How does an antibody grip a surface that mixes acidic loops with greasy side chains? The site considered here, on the CheW protein of Natrialbaceae, is rich in aspartate and glutamate but also offers phenylalanine, valine, leucine and isoleucine. Charges need partners, and nonpolar groups need a close fit.

Target: MSTTKQTTDDLRTNVLEFALGENRYCVDIGYIAEIVDTADLTAVPNTADHVEGVMDLRGETTKIVNLRKIFGEDDGETLGSRIIVFKRKQDSKERIGWLADEVNQVREIQLQEVDTSVEGDGIAGVIRRDDDFVLWINPTDVRV

Starting antibody Fv: VH: DVQLQESGPSLVKPSQTLSLTCSVTGDSITRRSWSWIRKFPGNRLEYMGYVRIPRIKAYNPSLKSRISITRDTSKNQYYLDLNSVTTEDTATYYCANRKLDYWGQGTLVTVSA VL: DIVLTQSPATLSVTPGNSVSLSCRASQSVEKFLHWYQQKSHESPRLLIKFASELESGIPSRFSGSGSGTDFTLSINSVETEDFGMYFCQQSLRVLLTFGGGTKLEIK

The two are predicted to dock like this:
Amino acid sequence: MSTTKQTTDDLRTNVLEFALGENRYCVDIGYIAEIVDTADLTAVPNTADHVEGVMDLRGETTKIVNLRKIFGEDDGETLGSRIIVFKRKQDSKERIGWLADEVNQVREIQLQEVDTSVEGDGIAGVIRRDDDFVLWINPTDVRV
Amino acid sequence: DVQLQESGPSLVKPSQTLSLTCSVTGDSITRRSWSWIRKFPGNRLEYMGYVRIPRIKAYNPSLKSRISITRDTSKNQYYLDLNSVTTEDTATYYCANRKLDYWGQGTLVTVSA
Amino acid sequence: DIVLTQSPATLSVTPGNSVSLSCRASQSVEKFLHWYQQKSHESPRLLIKFASELESGIPSRFSGSGSGTDFTLSINSVETEDFGMYFCQQSLRVLLTFGGGTKLEIK
Repeated sequence: MSTTKQTTDDLRTNVLEFALGENRYCVDIGYIAEIVDTADLTAVPNTADHVEGVMDLRGETTKIVNLRKIFGEDDGETLGSRIIVFKRKQDSKERIGWLADEVNQVREIQLQEVDTSVEGDGIAGVIRRDDDFVLWINPTDVRV
Repeated sequence: DVQLQESGPSLVKPSQTLSLTCSVTGDSITRRSWSWIRKFPGNRLEYMGYVRIPRIKAYNPSLKSRISITRDTSKNQYYLDLNSVTTEDTATYYCANRKLDYWGQGTLVTVSA
Repeated sequence: DIVLTQSPATLSVTPGNSVSLSCRASQSVEKFLHWYQQKSHESPRLLIKFASELESGIPSRFSGSGSGTDFTLSINSVETEDFGMYFCQQSLRVLLTFGGGTKLEIK
């Protein structure tokens, strides 16, 4: 009988914080397969501008996406030093990785501290951190 | 040093759209989040909303059906559009960064027939 | 919305005297409460951030205190340049709100 569906009792989750320039972001660690250093990418012709190339990781082709270009924040020519590699979705043939300038720490957040008044595709909400906000992104909703 | 300057009409007729521009110098608008605030006669301040880079926007619920805040990174500008104005929208309009430590000088907009 | 209620609405003071301005929040804003001054024909100027941190360049006669729901801005020995409007503002949530303001005027 008693299902495990909770509306108020399961109020915490763990997120990985990362940075693009001075902007701070986070994503639920449950989506993350691994974090690697940026290496030589194989350019792929006829792909969207935000696709910087592909990388082979343990026999799987991983498409490397530049979030700065997706967010309209691209201000330079230097690629980020790290790649956040996501778990492959059940119905997808390829894995996705995001370039990041810094990968910071895993943090536990309480869902009640999330400000959901913010709108945007891929936005789960924002979290108050000291004198700034961290943008919580749902990677399954970011178009690649 | 970051500086902000509002521009746009000083008089708008009821039912029209109020459109204002904020020009930013001394920094790229891609590095910060940007807000619009207004001060009514009688000195009440109202936070209207902001646009964040990336693609994040938040609007005051009282304005949500009428307001749009957008930006143009090539011009280093961001914009306020407020539709269907009434005389109750007469106010001094300020652009500012999200933390509200940089403000424009303000521009008075009167809504009058 | 988090409502901020400022009191008094108007405060008349002789220069040299000290005053305190009140801001009460409808729910806890922790320490995410800031104070602004706005003189006639000027833009608002940040005075105090995070309830009690004096902004760089602001005279030390200004101070702030409080946390949660009750906050105070204090001005020791008011100077003639201090007359104008004072607003509190919360930043706990992305959608910022302001108090109704306190007008500080010469007695």

Every structure and outcome below is computed, with binding judged from predicted complexes rather than measured. Residues are numbered sequentially along each chain, without an antibody numbering scheme. Each step mutates the best design so far, called the parent.

## Step 1: light 94

Problem: What is the verdict on light Val94 to Arg, in CDR-L3?

Solution: Very unfavourable, with much weaker predicted binding. Val94 nestles against target Asp115, Val118, Val126 and Phe133, and its backbone hydrogen-bonds to Asp115. With arginine, no reliable pose emerges. A long, charged side chain probably fits badly in this largely nonpolar niche, despite the nearby acid.

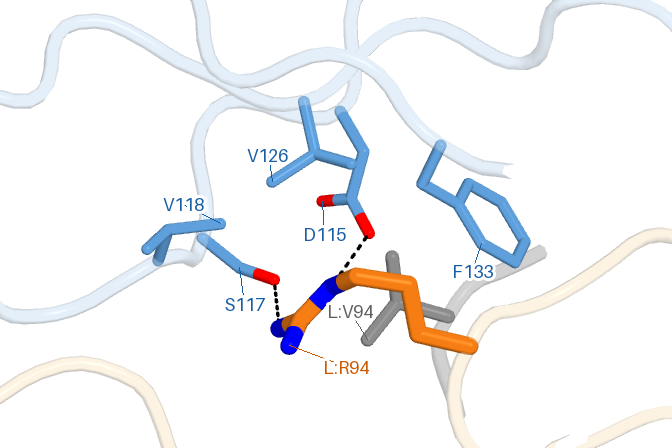
Light Val94 to Arg near target Asp115, Val118 and Phe133, with the old side chain gray, the new one orange and target residues blue. In every panel, a dashed line is a polar contact in that particular model; the description keeps to bonds found in a majority of the models.

## Step 2: light 94 and 95

Problem: Does light Val94 to Arg with light Leu95 to Lys cost any binding?

Solution: Yes, a great deal is predicted to be lost. In the parent, Leu95 rests against target Ser117, next to the valine's niche. The variant cannot be placed with confidence. Arg94 alone already does this, so the lysine's own effect is unknown.

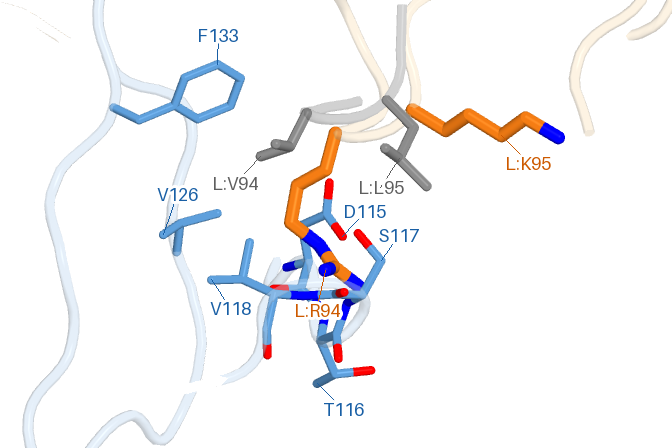
Light Val94 to Arg and Leu95 to Lys, laid onto the parent's pose near target Ser117, Val118 and Phe133.

## Step 3: light 32 and 94

Problem: How does light Phe32 to Trp, in CDR-L1, with light Val94 to His compare with the parent?

Solution: Its predicted affinity falls far short. Phe32 lies against target Arg128 and Asp130, and Val94 fills its niche, but the variant has no dependable pose. Both replacements are bulkier, so crowding is plausible at either position.

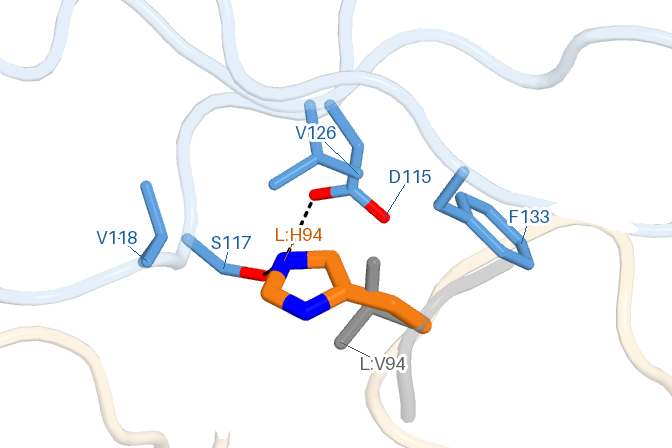
Light Val94 to His near target Asp115, Val118, Val126 and Phe133.

## Step 4: heavy 52

Problem: Is binding preserved after heavy Arg52 to Gln, in CDR-H2?

Solution: Preserved and improved, by prediction. Arg52 hydrogen-bonds to the backbone of target Arg24. Gln52 instead hydrogen-bonds to target Asn23 and sits against both it and Leu135. A neutral amide seems to suit this partly nonpolar spot, even though heavy Arg71 loses its bond to the target Gly72 backbone. This variant becomes the parent.

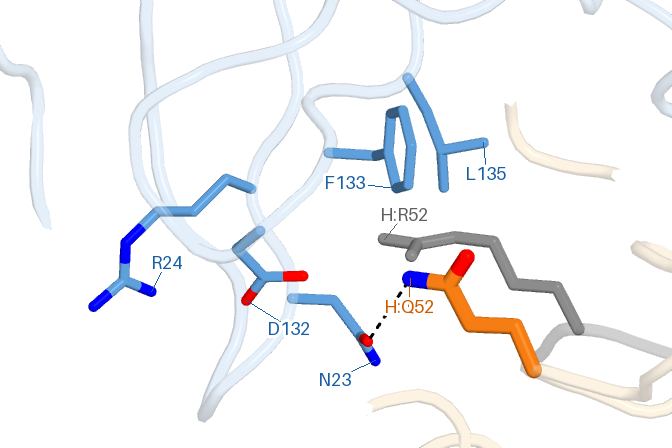
Heavy Arg52 to Gln near target Asn23, Arg24 and Leu135.

## Step 5: heavy 31

Problem: Is heavy Arg31 to Ser, in CDR-H1, a good or bad idea?

Solution: Neither, really: modelled binding holds steady. Arg31 forms a salt bridge with target Glu22, which serine only grazes. The bridge apparently adds little, as is common for ion pairs exposed to water. The parent keeps Arg31.

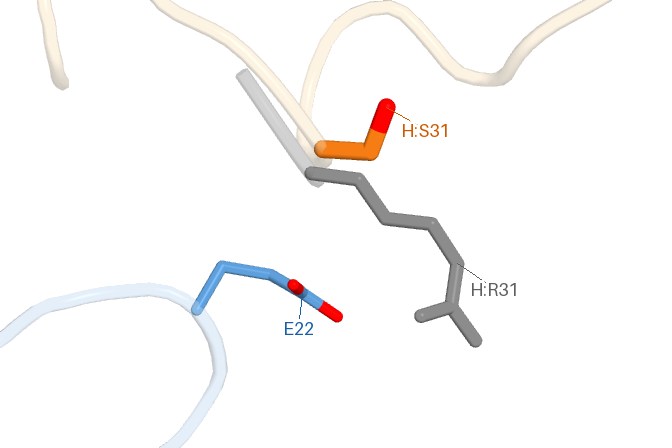
Heavy Arg31 to Ser beside target Glu22.

## Step 6: light 93 and 95

Problem: Tighter or looser after light Arg93 to Pro with light Leu95 to His?

Solution: Much looser, the prediction says. These residues flank Val94 and contact target Asp115 and Ser117 respectively. No trustworthy pose remains. Proline may distort the loop that presents the valine, but histidine could also be responsible.

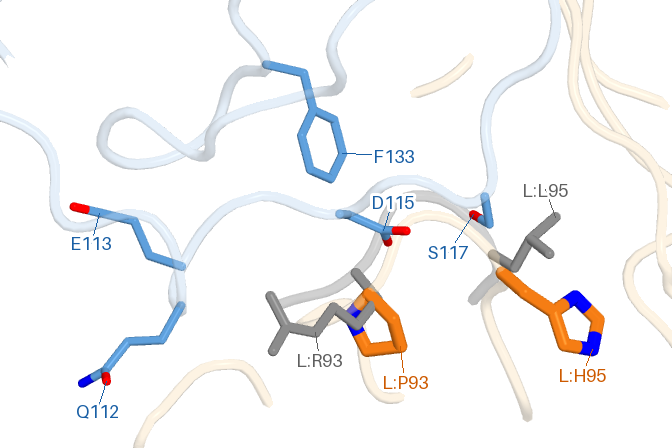
Light Arg93 to Pro and Leu95 to His near target Asp115 and Ser117.

## Step 7: light 50 and 93

Problem: What is the verdict on light Phe50 to Arg, in CDR-L2, with light Arg93 to Phe?

Solution: Unfavourable, with weaker computed binding. Arg50 replaces ring contacts with target Asp130 and Asp131 by a salt bridge to Asp131, while Phe93 still touches target Asp115. Heavy Lys99 loses its own bridge to Asp131, so the new pairing may be merely an exchange. Heavy Gln52 and Pro54 also lose their bond to target Asn23 and contact with Gly72, respectively.

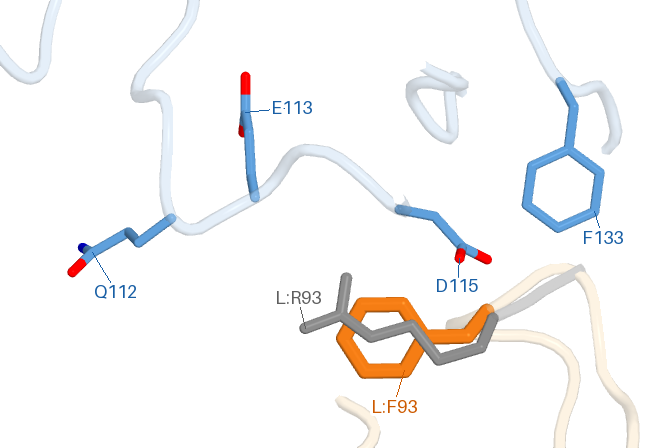
Light Arg93 to Phe near target Gln112, Glu113 and Asp115.

## Step 8: heavy 52 and 53

Problem: Does heavy Gln52 to Tyr with heavy Ile53 to Phe cost anything?

Solution: No, predicted binding holds. Tyr52 keeps the hydrogen bond to target Asn23 but loses Leu135. Phe53 only skims target Phe71 and Glu73, where isoleucine fits closely. Heavy Arg98 leaves target Phe133, and heavy Lys99 loses its bridge to Asp131. The contacts do not explain why these losses are tolerated. The parent stays.

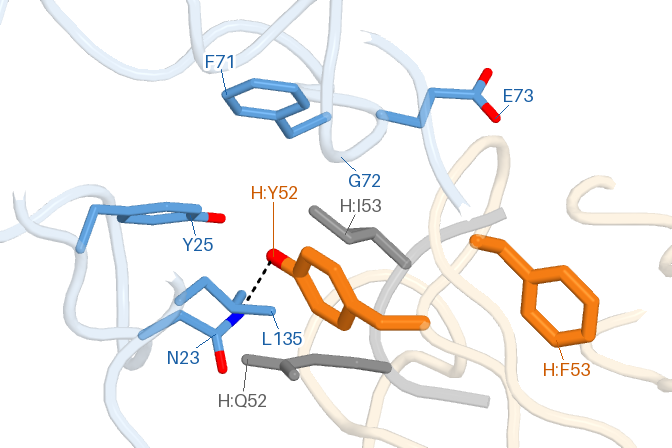
Heavy Gln52 to Tyr and Ile53 to Phe near target Asn23, Phe71 and Glu73.

## Step 9: heavy 52 and 54

Problem: How does heavy Gln52 to Ser with heavy Pro54 to Ala compare with the parent?

Solution: It falls far short in modelled affinity. Ser52 makes no lasting contact, probably being too short to reach target Asn23 and Leu135. Ala54 touches target Phe71, whereas proline touches Gly72. Heavy Ile53 loses Phe71, and heavy Arg98 loses its salt bridge to target Asp132. The pair does not isolate either mutation.

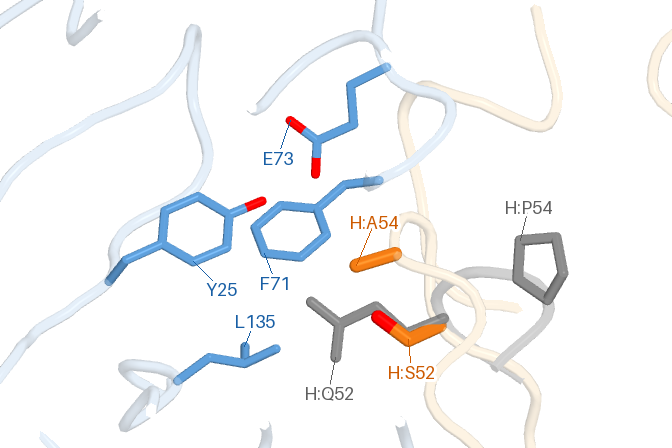
Heavy Gln52 to Ser and Pro54 to Ala near target Tyr25, Phe71 and Leu135, with the parent laid onto the new pose.

## Step 10: light 92 and 93

Problem: Is binding preserved after light Leu92 to Phe with light Arg93 to Leu?

Solution: No, it is predicted to drop. Leu92 only brushes target Arg128 and Phe133, while Phe92 makes a backbone hydrogen bond to Arg128. Leu93 still meets target Asp115, and heavy Pro54 loses Gly72. Removing a positive charge beside Asp115 may matter, as it may in step 7, but neither step tests that alone.

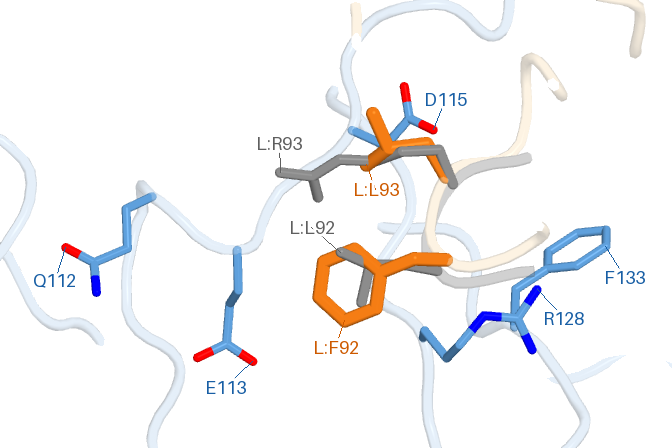
Light Leu92 to Phe and Arg93 to Leu near target Asp115, Arg128 and Phe133.

## Step 11: heavy 31

Problem: Is heavy Arg31 to His a good or bad idea?

Solution: Neither, as computed binding stays about level. Histidine keeps the contact with target Glu22 but gives up the salt bridge. Like serine, it suggests that this charge is dispensable. The parent is unchanged.

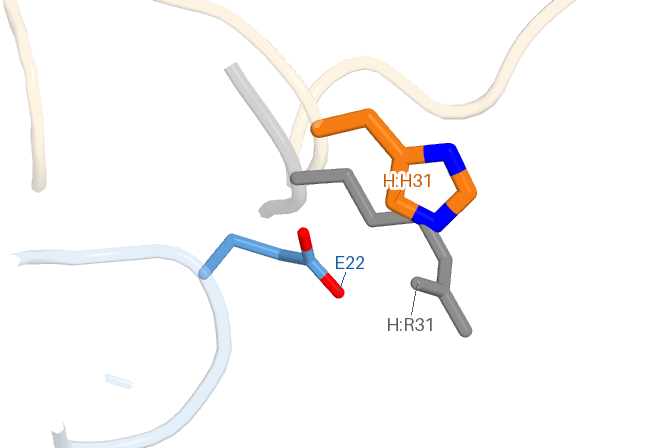
Heavy Arg31 to His beside target Glu22.

## Step 12: light 96

Problem: Tighter or looser after light Leu96 to Tyr, in CDR-L3?

Solution: Much tighter, by prediction. Leu96 has no consistent contact, whereas tyrosine reaches target Phe133, plausibly filling a gap with its ring. Light Phe32 gains target Arg129, light Leu92 settles against Arg128, and heavy Arg98 no longer sits close to that like-charged arginine. These changes apparently outweigh losing the contacts of heavy Lys99 and light Phe50 with target Asp131. Tyr96 is carried forward.

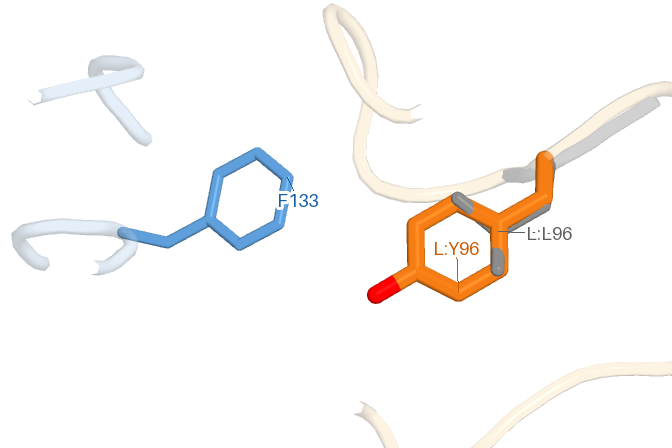
Light Leu96 to Tyr beside target Phe133.

## Step 13: light 92

Problem: What is the verdict on light Leu92 to Glu?

Solution: Very unfavourable, with far weaker predicted binding. Leucine now lies along target Arg128, but glutamate hardly meets it and forms no salt bridge. Light Ser91 loses a hydrogen bond to Arg128, light Lys31 its bridge to target Asp130, and light Phe32 its contact with Arg129. An acid probably suits this acid-rich neighbourhood poorly.

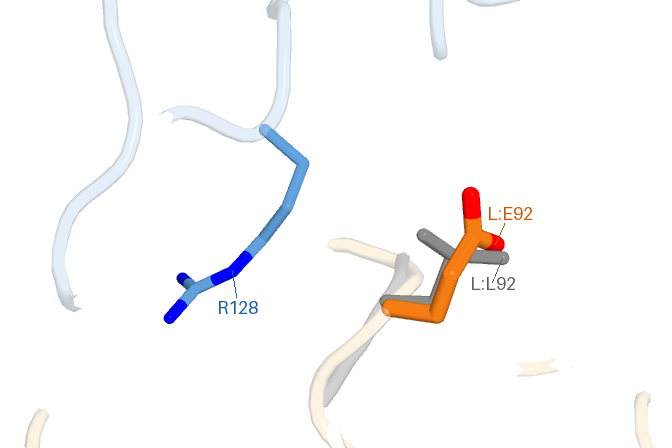
Light Leu92 to Glu beside target Arg128.

## Step 14: heavy 50

Problem: Does heavy Tyr50 to Lys, in CDR-H2, cost any binding?

Solution: Yes, binding is lost in the model. Tyrosine lightly touches target Val118, and lysine lightly touches Phe133 without finding an acidic partner. Heavy Arg98 gains a bond to the target Asp131 backbone but leaves Phe133, and light Phe32 loses Arg129. An unpaired charge beside the nonpolar patch is a likely cause.

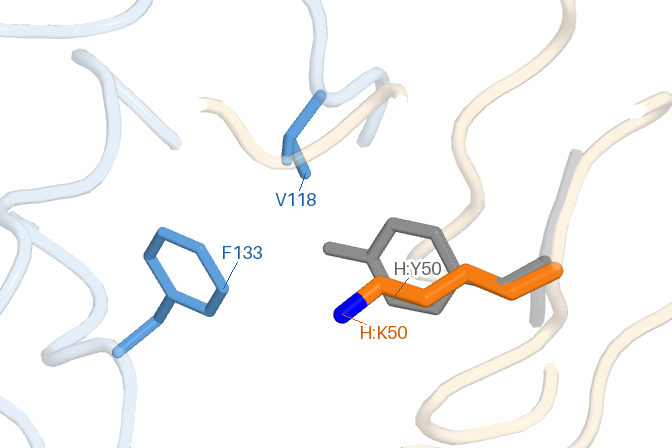
Heavy Tyr50 to Lys near target Val118 and Phe133.

## Step 15: heavy 53 and 54

Problem: How does heavy Ile53 to Gly with heavy Pro54 to Ala compare with the parent?

Solution: It outperforms the parent in predicted affinity. Glycine gives up most of isoleucine's contact with target Phe71 and Glu73. However, Ala54 replaces proline's contact with Gly72 by a backbone-to-backbone hydrogen bond with Phe71. Unlike proline, alanine has an amide hydrogen to donate, and glycine may let the loop adjust.

Heavy Gln52 switches its hydrogen bond from target Asn23 to Glu73. Heavy Arg55 and Lys99 gain salt bridges to target Asp121 and Asp132 respectively, while heavy Lys64 loses its bridge to Glu119 and heavy Arg98 leaves Phe133. Ala54 also appears in the much poorer step 9, so credit belongs to the pair. Both are carried forward.

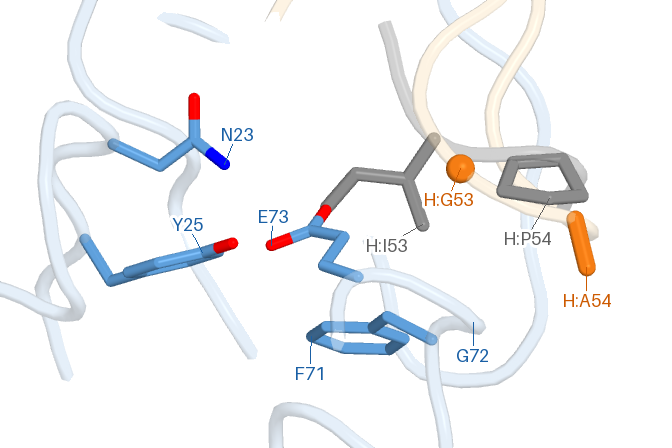
Heavy Ile53 to Gly and Pro54 to Ala near target Phe71, Gly72 and Glu73.

## Step 16: heavy 55

Problem: Is binding preserved after heavy Arg55 to Gly?

Solution: No, modelled binding is reduced. The salt bridge to target Asp121 disappears, and glycine merely grazes Glu119 and Gly120. Heavy Lys99 also loses its bridge to target Asp132. This arginine appears to matter, through its charge or by steadying the loop.

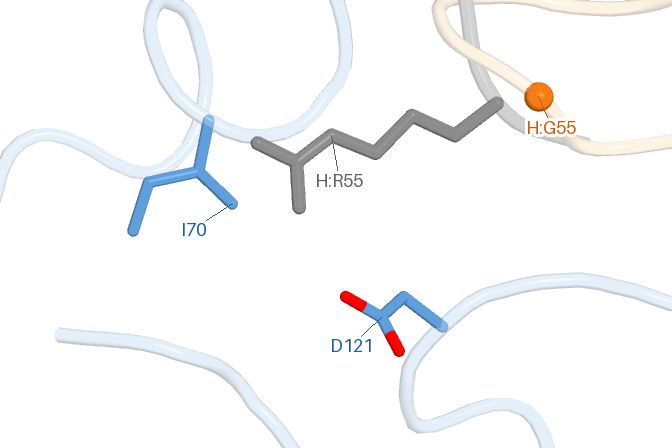
Heavy Arg55 to Gly near target Ile70 and Asp121.

## What this target wants

The best design comes from step 15 and is predicted to bind far better than the start, with a confidently modelled interface. It carries heavy Arg52 to Gln, Ile53 to Gly and Pro54 to Ala, plus light Leu96 to Tyr.

Final design: VH: DVQLQESGPSLVKPSQTLSLTCSVTGDSITRRSWSWIRKFPGNRLEYMGYVQGARIKAYNPSLKSRISITRDTSKNQYYLDLNSVTTEDTATYYCANRKLDYWGQGTLVTVSA VL: DIVLTQSPATLSVTPGNSVSLSCRASQSVEKFLHWYQQKSHESPRLLIKFASELESGIPSRFSGSGSGTDFTLSINSVETEDFGMYFCQQSLRVLYTFGGGTKLEIK

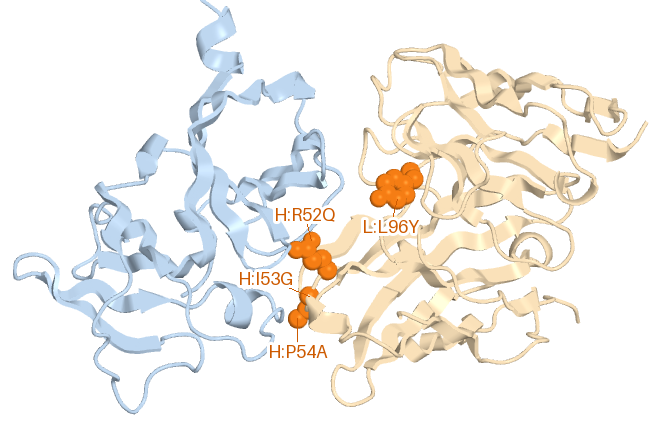
The final complex, with the target pale blue, the binder pale orange and side chains that differ from the start as orange spheres.

The predictions favor nonpolar cover for target Val118 and Phe133, with compact valine at light 94 and an aromatic ring at light 96. Around target Arg128, the best design keeps light Phe32 and Leu92 for packing and light Ser91 for hydrogen bonds.

In CDR-H2, they favor a neutral hydrogen-bonding residue with some reach at heavy 52, small residues together at 53 and 54, and arginine at 55 facing target Asp121. Heavy Ile56 against target Phe71, Ile123 and Leu135, and heavy Arg98 and Lys99 paired with Asp132, also support the interface, although no step mutates them. Heavy 31 is tolerant.

The predictions argue against positive charge at light 94 or heavy 50, an acid at light 92 and, less certainly, replacing light Arg93. Even on this acidic target, a charge seems useful only where it reaches a partner without disturbing the nonpolar fit.